The target is an Asp23/Gls24 family envelope stress response protein from a Candidatus Acetothermia bacterium.

Target sequence: MAEARVEVQLPFGRLVLRPEVLAAIVGKTVDQIEGVKLWHPKGFMGVLGGESGVELDFPEPGVISVNVKIAVMYGYPVHEVAQGVQQAVREALEGFAGVRAKEVNVYVQEVFLPELELEGGEDAAE

Starting binder sequence: MSRLRLSSRELRRFARLFRRRPGGEVRRVSDDEYEFVYEDGSSRIFMSRSAAIAFYAWLLANQ

The two are predicted to dock like this:
């Protein structure tokens, strides 16, 4: 009864999706969106954890609920990019894994500064 | 300068700016969490206190 997985019945058998695979799909999707990155706890544990910004819940068979923590680059319209993340994650999970996403909650943990105007390599080169 | 939290007056102004663009409502869920409720009701977006303050400052600078 402590199953934390999704099972999908297919014509040729049963597909069992483990939480780490689903979390990886979410993280990959977030990484593809401009001005956004997956948030993770700072410090030593955050570096080792890798996917602490994604939480999954399995309210019923074939159904998933997702909480995803992101950081948004300053200068982007936070609400629009957060909605974009929500939509992209839902589509990726439903399209790739064949699951139904009951909800996708997006949590903007921080806003970070761009490095663009200080990236003139020669000036910052030592 | 950085701020520790939004006052009630600032939160109301934030909500007013949010209604104009992008549209919807902002509400404080707890000391460190704000929820953004869009007009269609289907979106569940949350921000930490620091992220909300940064976004509010950005909205003020761009009004």
């Amino acid at each position: 009864m402590a199953e934390a997985r999704v099972e999908v019945q297919l014509p040729f058998g049963r597909l069992v999706l483990r939480p780490e695979v689903l979390a990886a799909i979410v993280g990959k999707t977030v990484d593809q969106i401009e001005g956004v990155k997956l948030w993770h706890p700072k410090g030593f544990m955050g570096v080792l954890g890798g996917e602490s910004g994604v939480e999954l819940d399995f309210p019923e068979p074939g159904v998933i609920s997702v909480n995803v923590k992101i950081a948004v680059m300053y200068g982007y319209p936070v609400h629009e990019v957060a909605q974009g993340v929500q939509q992209a994650v839902r589509e990726a999970l439903e399209g790739f894994a064949g699951v139904r996403a009951k909800e996708v909650n997006v949590y903007v943990q921080e806003v970070f500064l761009p490095e663009l105007e200080l990236e003139g390599g020669e000036d910052a080169a030592e | 300068m950085s701020r520790l939290r939004l006052s009630s007056r600032e939160l109301r102004r934030f909500a007013r700016l949010f209604r104009r663009r992008p549209g919807g409502e902002v509400r404080r869920v707890s000391d460190d969490e704000y929820e953004f409720v869009y007009e269609d009701g289907s979106s569940r977006i949350f921000m930490s206190r620091s992220a909300a303050i940064a976004f509010y400052a950005w909205l003020l600078a761009n009004q």

Every structure and outcome here is a computer prediction, and none has been measured in a laboratory.

We begin with the binder mutation D32Y, whose predicted binding is weaker than that of the starting design. D32 sits in a loop and makes no lasting contact with the target. The tyrosine variant cannot be placed on the target with confidence, and the contacts do not explain why.

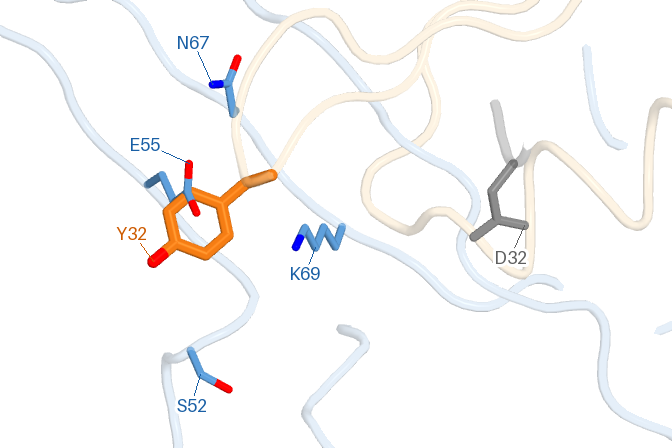
D32Y is laid onto the earlier pose near target S52, E55, N67 and K69, with the old side chain gray, the new one orange and target residues blue. Here and below, any dashes link polar atoms that lie close in one sampled model; the description keeps to bonds found in a majority of the models.

Next, compare A51F with the starting design: predicted binding favors the starting design. A51, in the binder's second helix, rests against target V108 and E110. With phenylalanine there is no reliable pose, perhaps because a space that suits a methyl group cannot hold a ring.

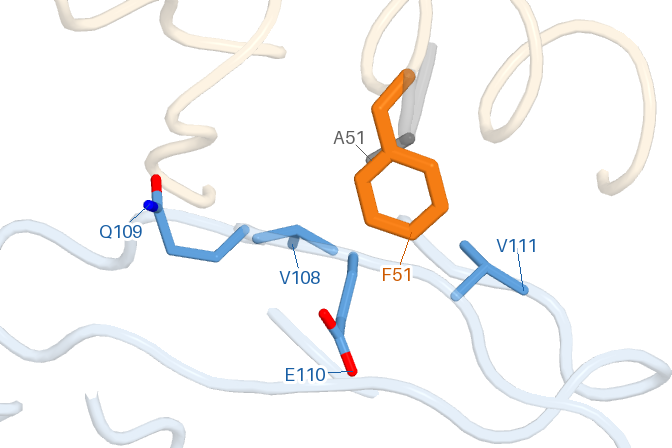
A51F is laid onto the earlier pose beside target V108, Q109, E110 and V111.

Given Y38Q/S48F, predicted binding drops. Y38, on the binder's second strand, hydrogen bonds to the backbone of target H79 and lies against H79 and Q83. S48, on the third strand, pairs with the backbone of target V108, and both touches Q109 and hydrogen bonds to its backbone. The variant's placement is uncertain, and we cannot apportion the loss between removing one ring and adding another.

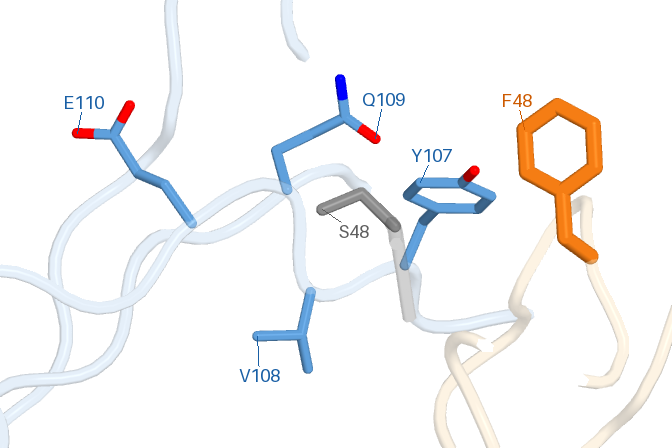
S48F is laid onto the earlier pose beside target Y107, V108, Q109 and E110.

The verdict on M47W is poorer predicted binding. From the binder's third strand, M47 reaches the hydrophobic target residues V78 and V108. Methionine is slender and flexible, whereas tryptophan is broad and rigid, so a poor fit may be why no convincing complex emerges.

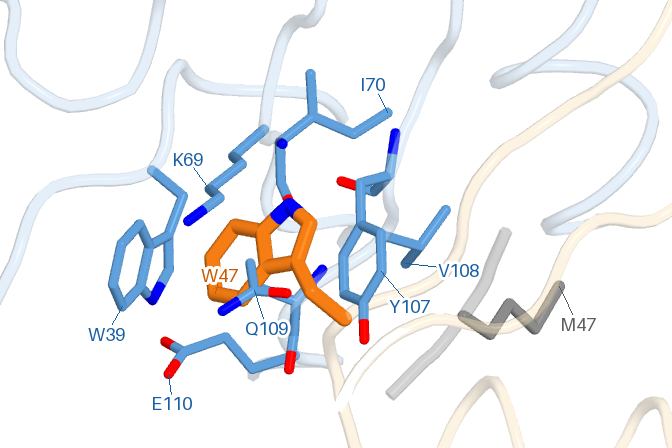
M47W is laid onto the earlier pose, with target residues including Y107, V108 and Q109.

The binder bearing S43M/A54H is predicted to engage the target about as tightly as the starting design does. In a binder loop, S43 gives up hydrogen bonds to target Q83 and Q86, and methionine simply leans on Q86. In the second helix, H54 keeps alanine's contact with target V111 and adds Y74. Meanwhile, binder A51 loses target E110, and binder F55 loses target V78. Gains and losses may cancel, and we keep the starting design.

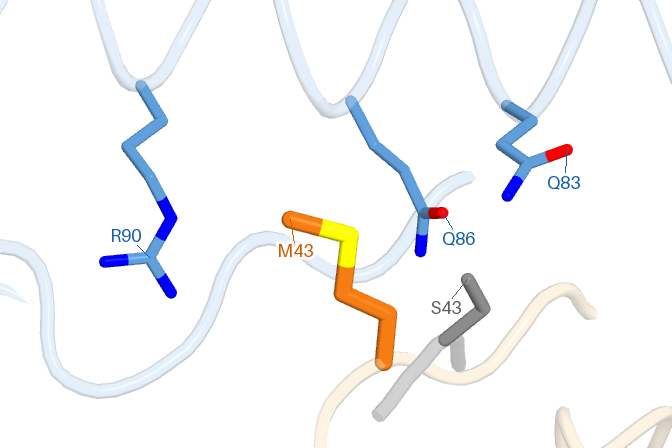
S43M is shown with target Q83, Q86 and R90.

For P22Y/F46W, predicted binding is stronger than that of the starting design. In the binder's first helix, Y22 touches target H79, as proline did. On the third strand, W46 preserves the backbone hydrogen bonds to target V106 and V108 and still lies against Y107, though no longer against N105. Binder M47 also gains contact with H79, while F55 loses V78. Larger aromatic surfaces may cover H79 and Y107 better, but neither mutation can be credited alone. Both are carried forward.

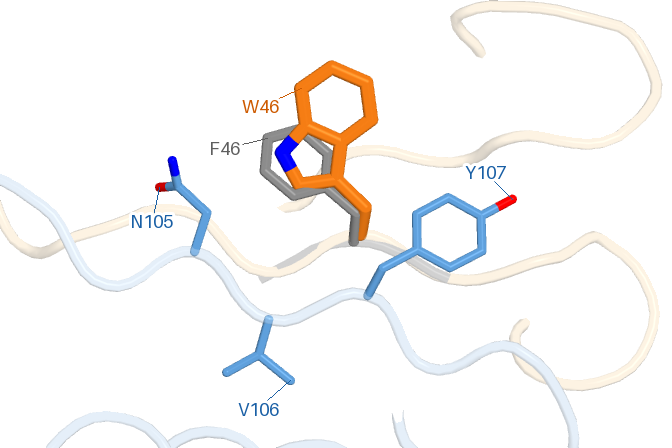
F46W is shown with target N105, V106 and Y107.

Set W58V against this new best design, and the predicted advantage stays with the tryptophan. In the current complex W58, in the binder's second helix, rests on target P77. Aromatic rings stack well against proline, and valine is probably too short to substitute. Its variant has no dependable pose.

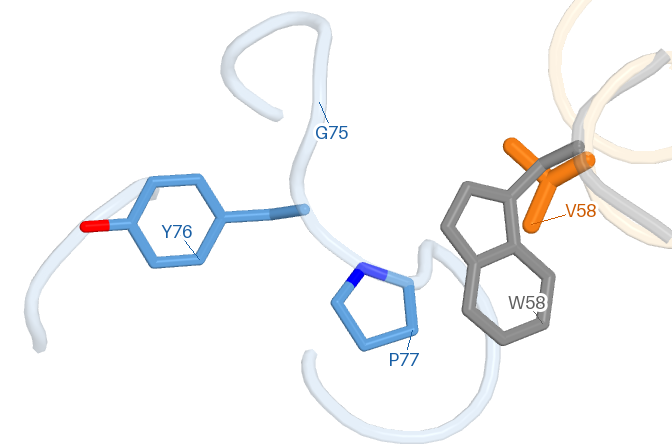
W58V is shown with target G75, Y76 and P77.

With M47Q/F55Y, computed binding falls. Binder M47 now lies against target V78, H79 and V108, and F55 reaches H79 from the second helix. Both mutations add polar groups to a largely nonpolar contact, which may explain the uncertain pose, although this step cannot separate their effects.

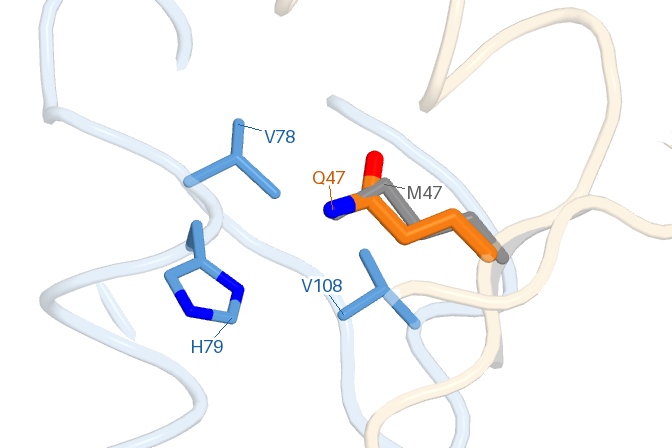
M47Q is shown with target V78, H79 and V108.

The result for I45E is much poorer predicted binding. I45, on the binder's third strand, sits against A82, Q83 and Q86 of the target helix. No trustworthy pose is found with glutamate. Burying a carboxylate means stripping away its water, a cost this site probably cannot repay.

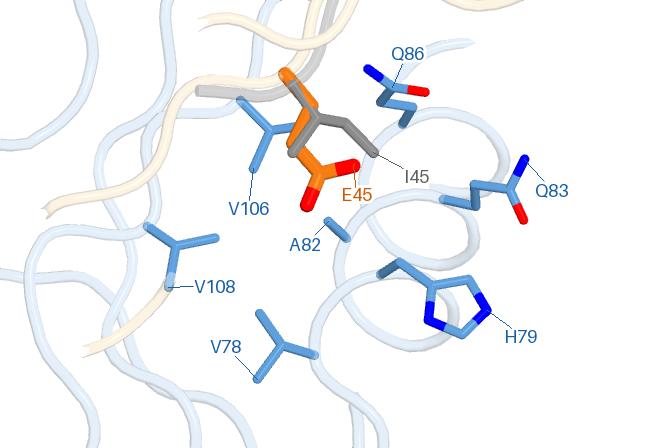
I45E is shown with target residues including A82, Q83 and Q86.

The binder bearing I45K is expected to hold the target far less tightly than the best design so far. Lysine, too, leaves the complex poorly defined. Since both signs of charge fare badly, the surface around target A82 appears to call for a nonpolar partner.

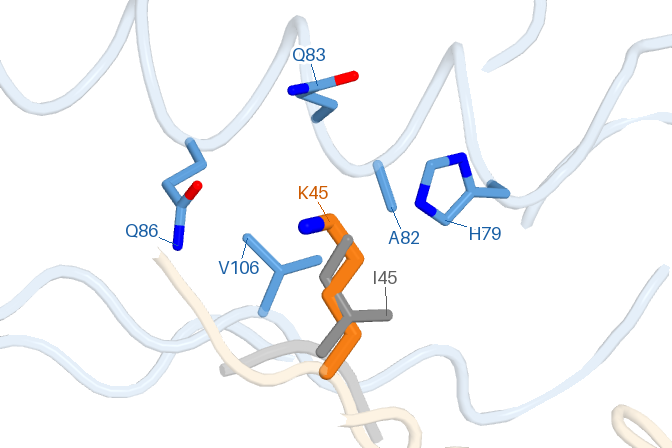
I45K is shown with target H79, A82, Q83, Q86 and V106.

In the M47E variant, modelled binding is far weaker than that of the best design so far. The mutation puts a charge where methionine meets target V78, H79 and V108, and the binder can no longer be placed reliably. The valines offer a carboxylate no hydrogen bonds from their side chains, a likely source of the penalty.

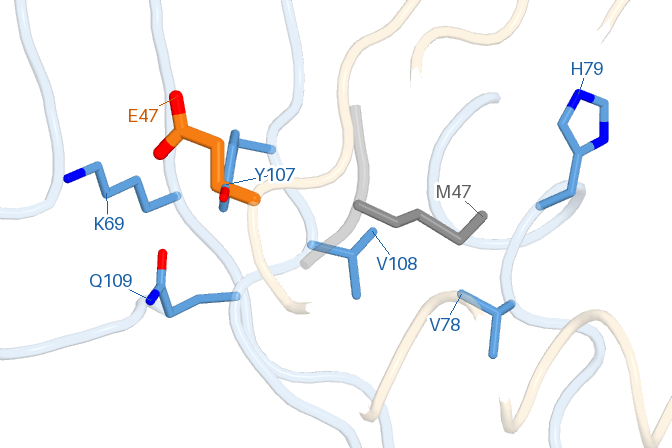
M47E is laid onto the earlier pose, with target residues including V78, H79 and V108.

Between S48V and the best design so far, the variant has a large predicted advantage. Valine keeps the backbone pairing with target V108 and the contact with Q109, but loses serine's hydrogen bond to the Q109 backbone. Notice that losing a hydrogen bond need not hurt. Valine branches at its beta carbon and favors extended conformations, so it may steady the binder's pairing strand while offering Q109 more nonpolar surface. S48V joins P22Y/F46W.

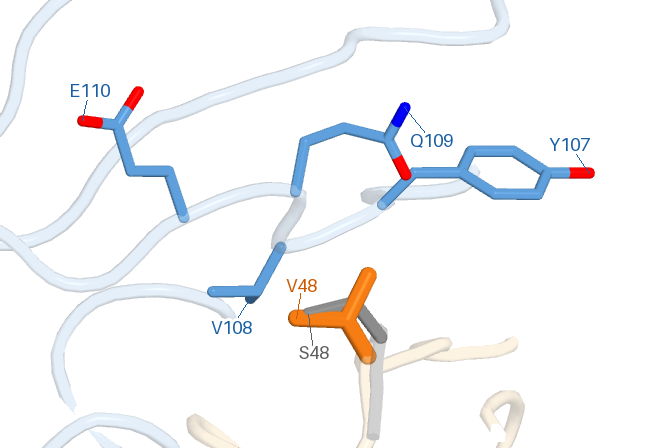
S48V is shown with target Y107, V108, Q109 and E110.

Given M47Q alone on this updated design, predicted binding drops sharply. Methionine's contacts with target V78, H79 and V108 give way to an uncertain pose. Glutamine is uncharged and similar in length, so its polarity is the likely problem, and it does harm without F55Y.

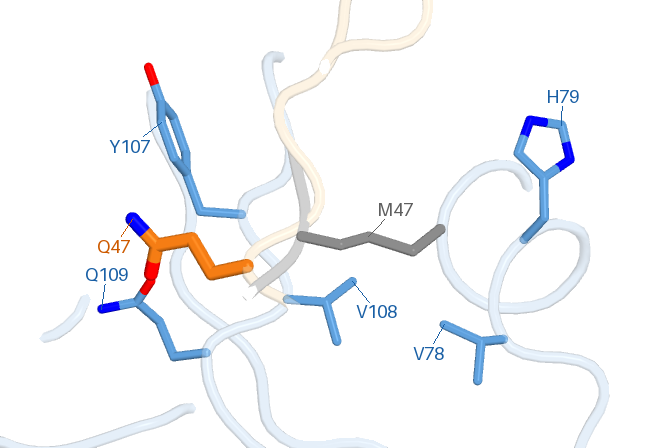
M47Q is laid onto the earlier pose, with target residues including V78, H79 and V108.

Y38F comes out with much poorer predicted binding. Binder Y38 both touches and hydrogen bonds to target H79, whereas phenylalanine, lacking the hydroxyl, rests on Q83 instead. Elsewhere, binder F18 loses contact with H79, Y22 loses a hydrogen bond to target E80, and the S43 backbone loses one to target Q86. The hydroxyl seems to help position a wider set of contacts.

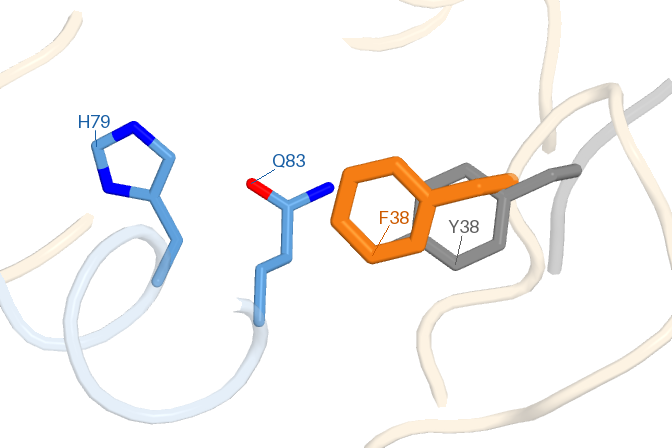
Y38F is shown with target H79 and Q83.

The binder bearing M47L is predicted to engage the target much less tightly than the best design so far. Leucine still meets target V78 and V108 but misses H79. New contacts, from binder Y22 to target E80 and from binder A54 to target Y74 and V111, do not compensate. Taken with the other substitutions here, this suggests that the site needs methionine's unbranched shape as well as its nonpolar character.

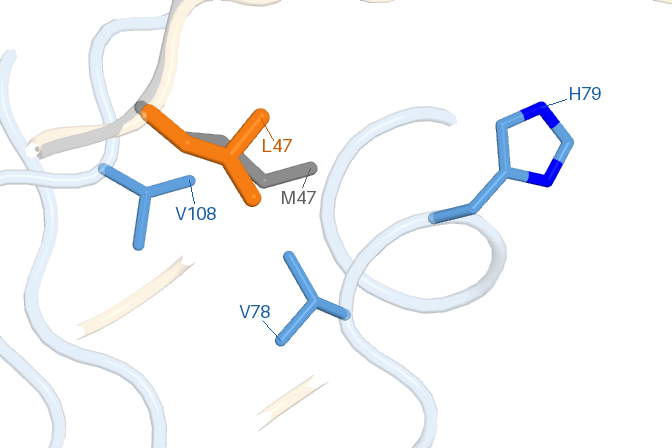
M47L is shown with target V78, H79 and V108.

For I45V, computed binding is far weaker than that of the best design so far. Valine retains target A82 and picks up H79, but loses Q83 and Q86. Binder Y38 gains contact with Q83, and S43 trades its backbone hydrogen bond to Q86 for a hydrogen bond to target R90. Being nonpolar is apparently insufficient: isoleucine's extra carbon may be needed to fill the space against the helix.

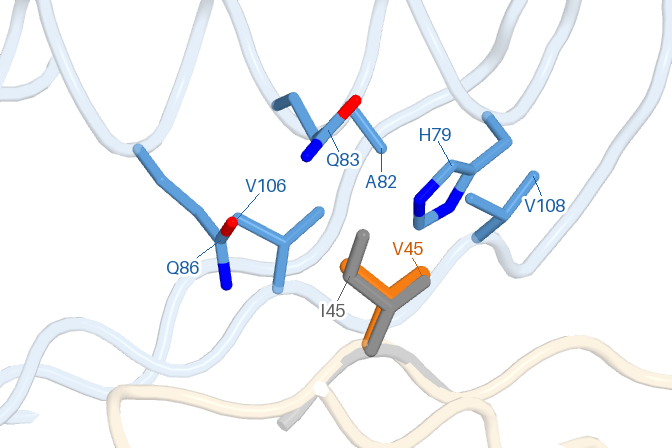
I45V is shown with target residues including H79, A82, Q83 and Q86.

Weigh Y38L against the best design so far, and the prediction favors keeping tyrosine. Leucine only grazes target H79 and Q83, and the hydrogen bond to H79 is gone. Binder S43 loses its links to target Q86 and V104, although binder Y22, I45 and F55 gain contacts with target E80, H79 and V78, respectively. This again points to the value of the hydroxyl, but the contacts leave open why leucine costs less than phenylalanine.

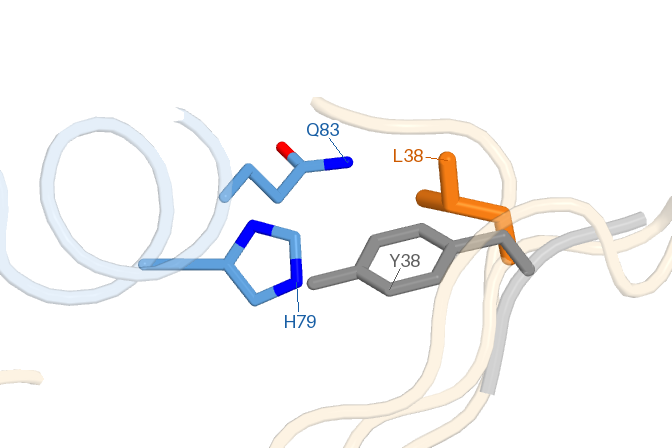
Y38L is shown with target H79 and Q83, with the old binder laid onto the new pose.

With R44K, predicted binding rises. In the loop leading into the binder's third strand, lysine makes the same backbone hydrogen bonds as arginine, to target Q86, N105 and V106. The starting design's salt bridge from R44 to target E103 is already absent before this step. The positive charge and the contacts are unchanged, so they do not account for the gain. R44K is kept.

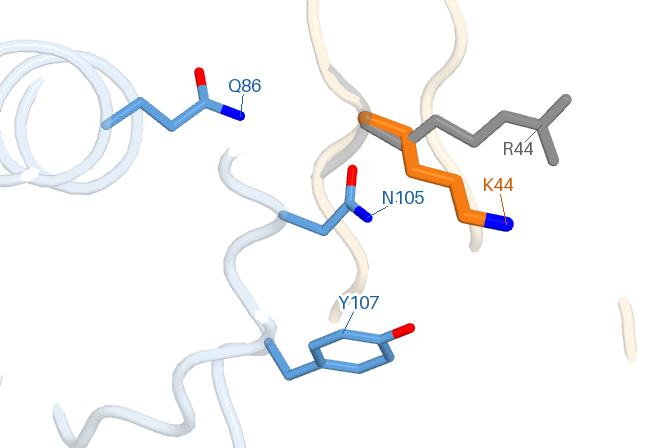
R44K is shown with target Q86, N105 and Y107.

The best design overall carries P22Y/R44K/F46W/S48V. It has a confidently modelled interface and is predicted to bind far better than the starting design.

Final binder sequence: MSRLRLSSRELRRFARLFRRRYGGEVRRVSDDEYEFVYEDGSSKIWMVRSAAIAFYAWLLANQ

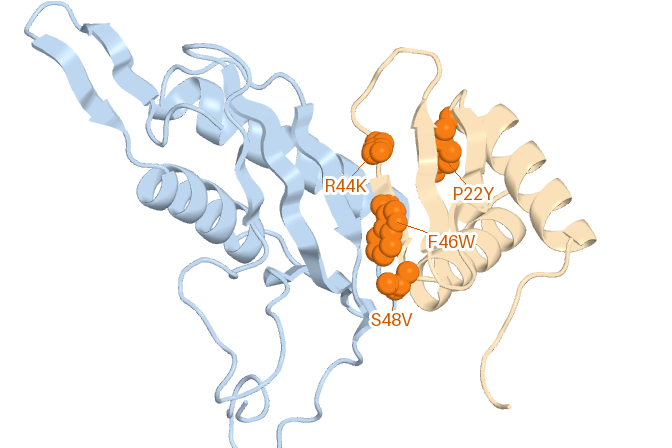
The final complex is shown with the target pale blue, the binder pale orange and the side chains that differ from the start as orange spheres.

What does this target want? The predictions favor a binder that pairs its backbone, through positions 44, 46 and 48, with the target strand at V106 and V108. They favor valine at binder position 48 beside target Q109, and lysine over arginine at 44. Tryptophan at 46, against target Y107, and tyrosine at 22, against target H79 and E80, are supported as a pair.

Against the target helix and the neighboring strand, the predictions favor closely fitted nonpolar side chains: isoleucine at binder position 45 for A82, Q83 and Q86, and methionine at 47 for V78, H79 and V108. Target H79 is also surrounded by binder F18, Y22, F55 and Y38, whose hydrogen bonding hydroxyl appears especially valuable. A large aromatic at binder position 58 suits target P77, and a small residue at 51 suits target V108. The changes to avoid are charge at 45 or 47, a polar or bulky replacement for M47, a ring at 51, a smaller residue at 58, and tyrosine at 32. Even the seemingly conservative Y38F, I45V and M47L carry large predicted costs.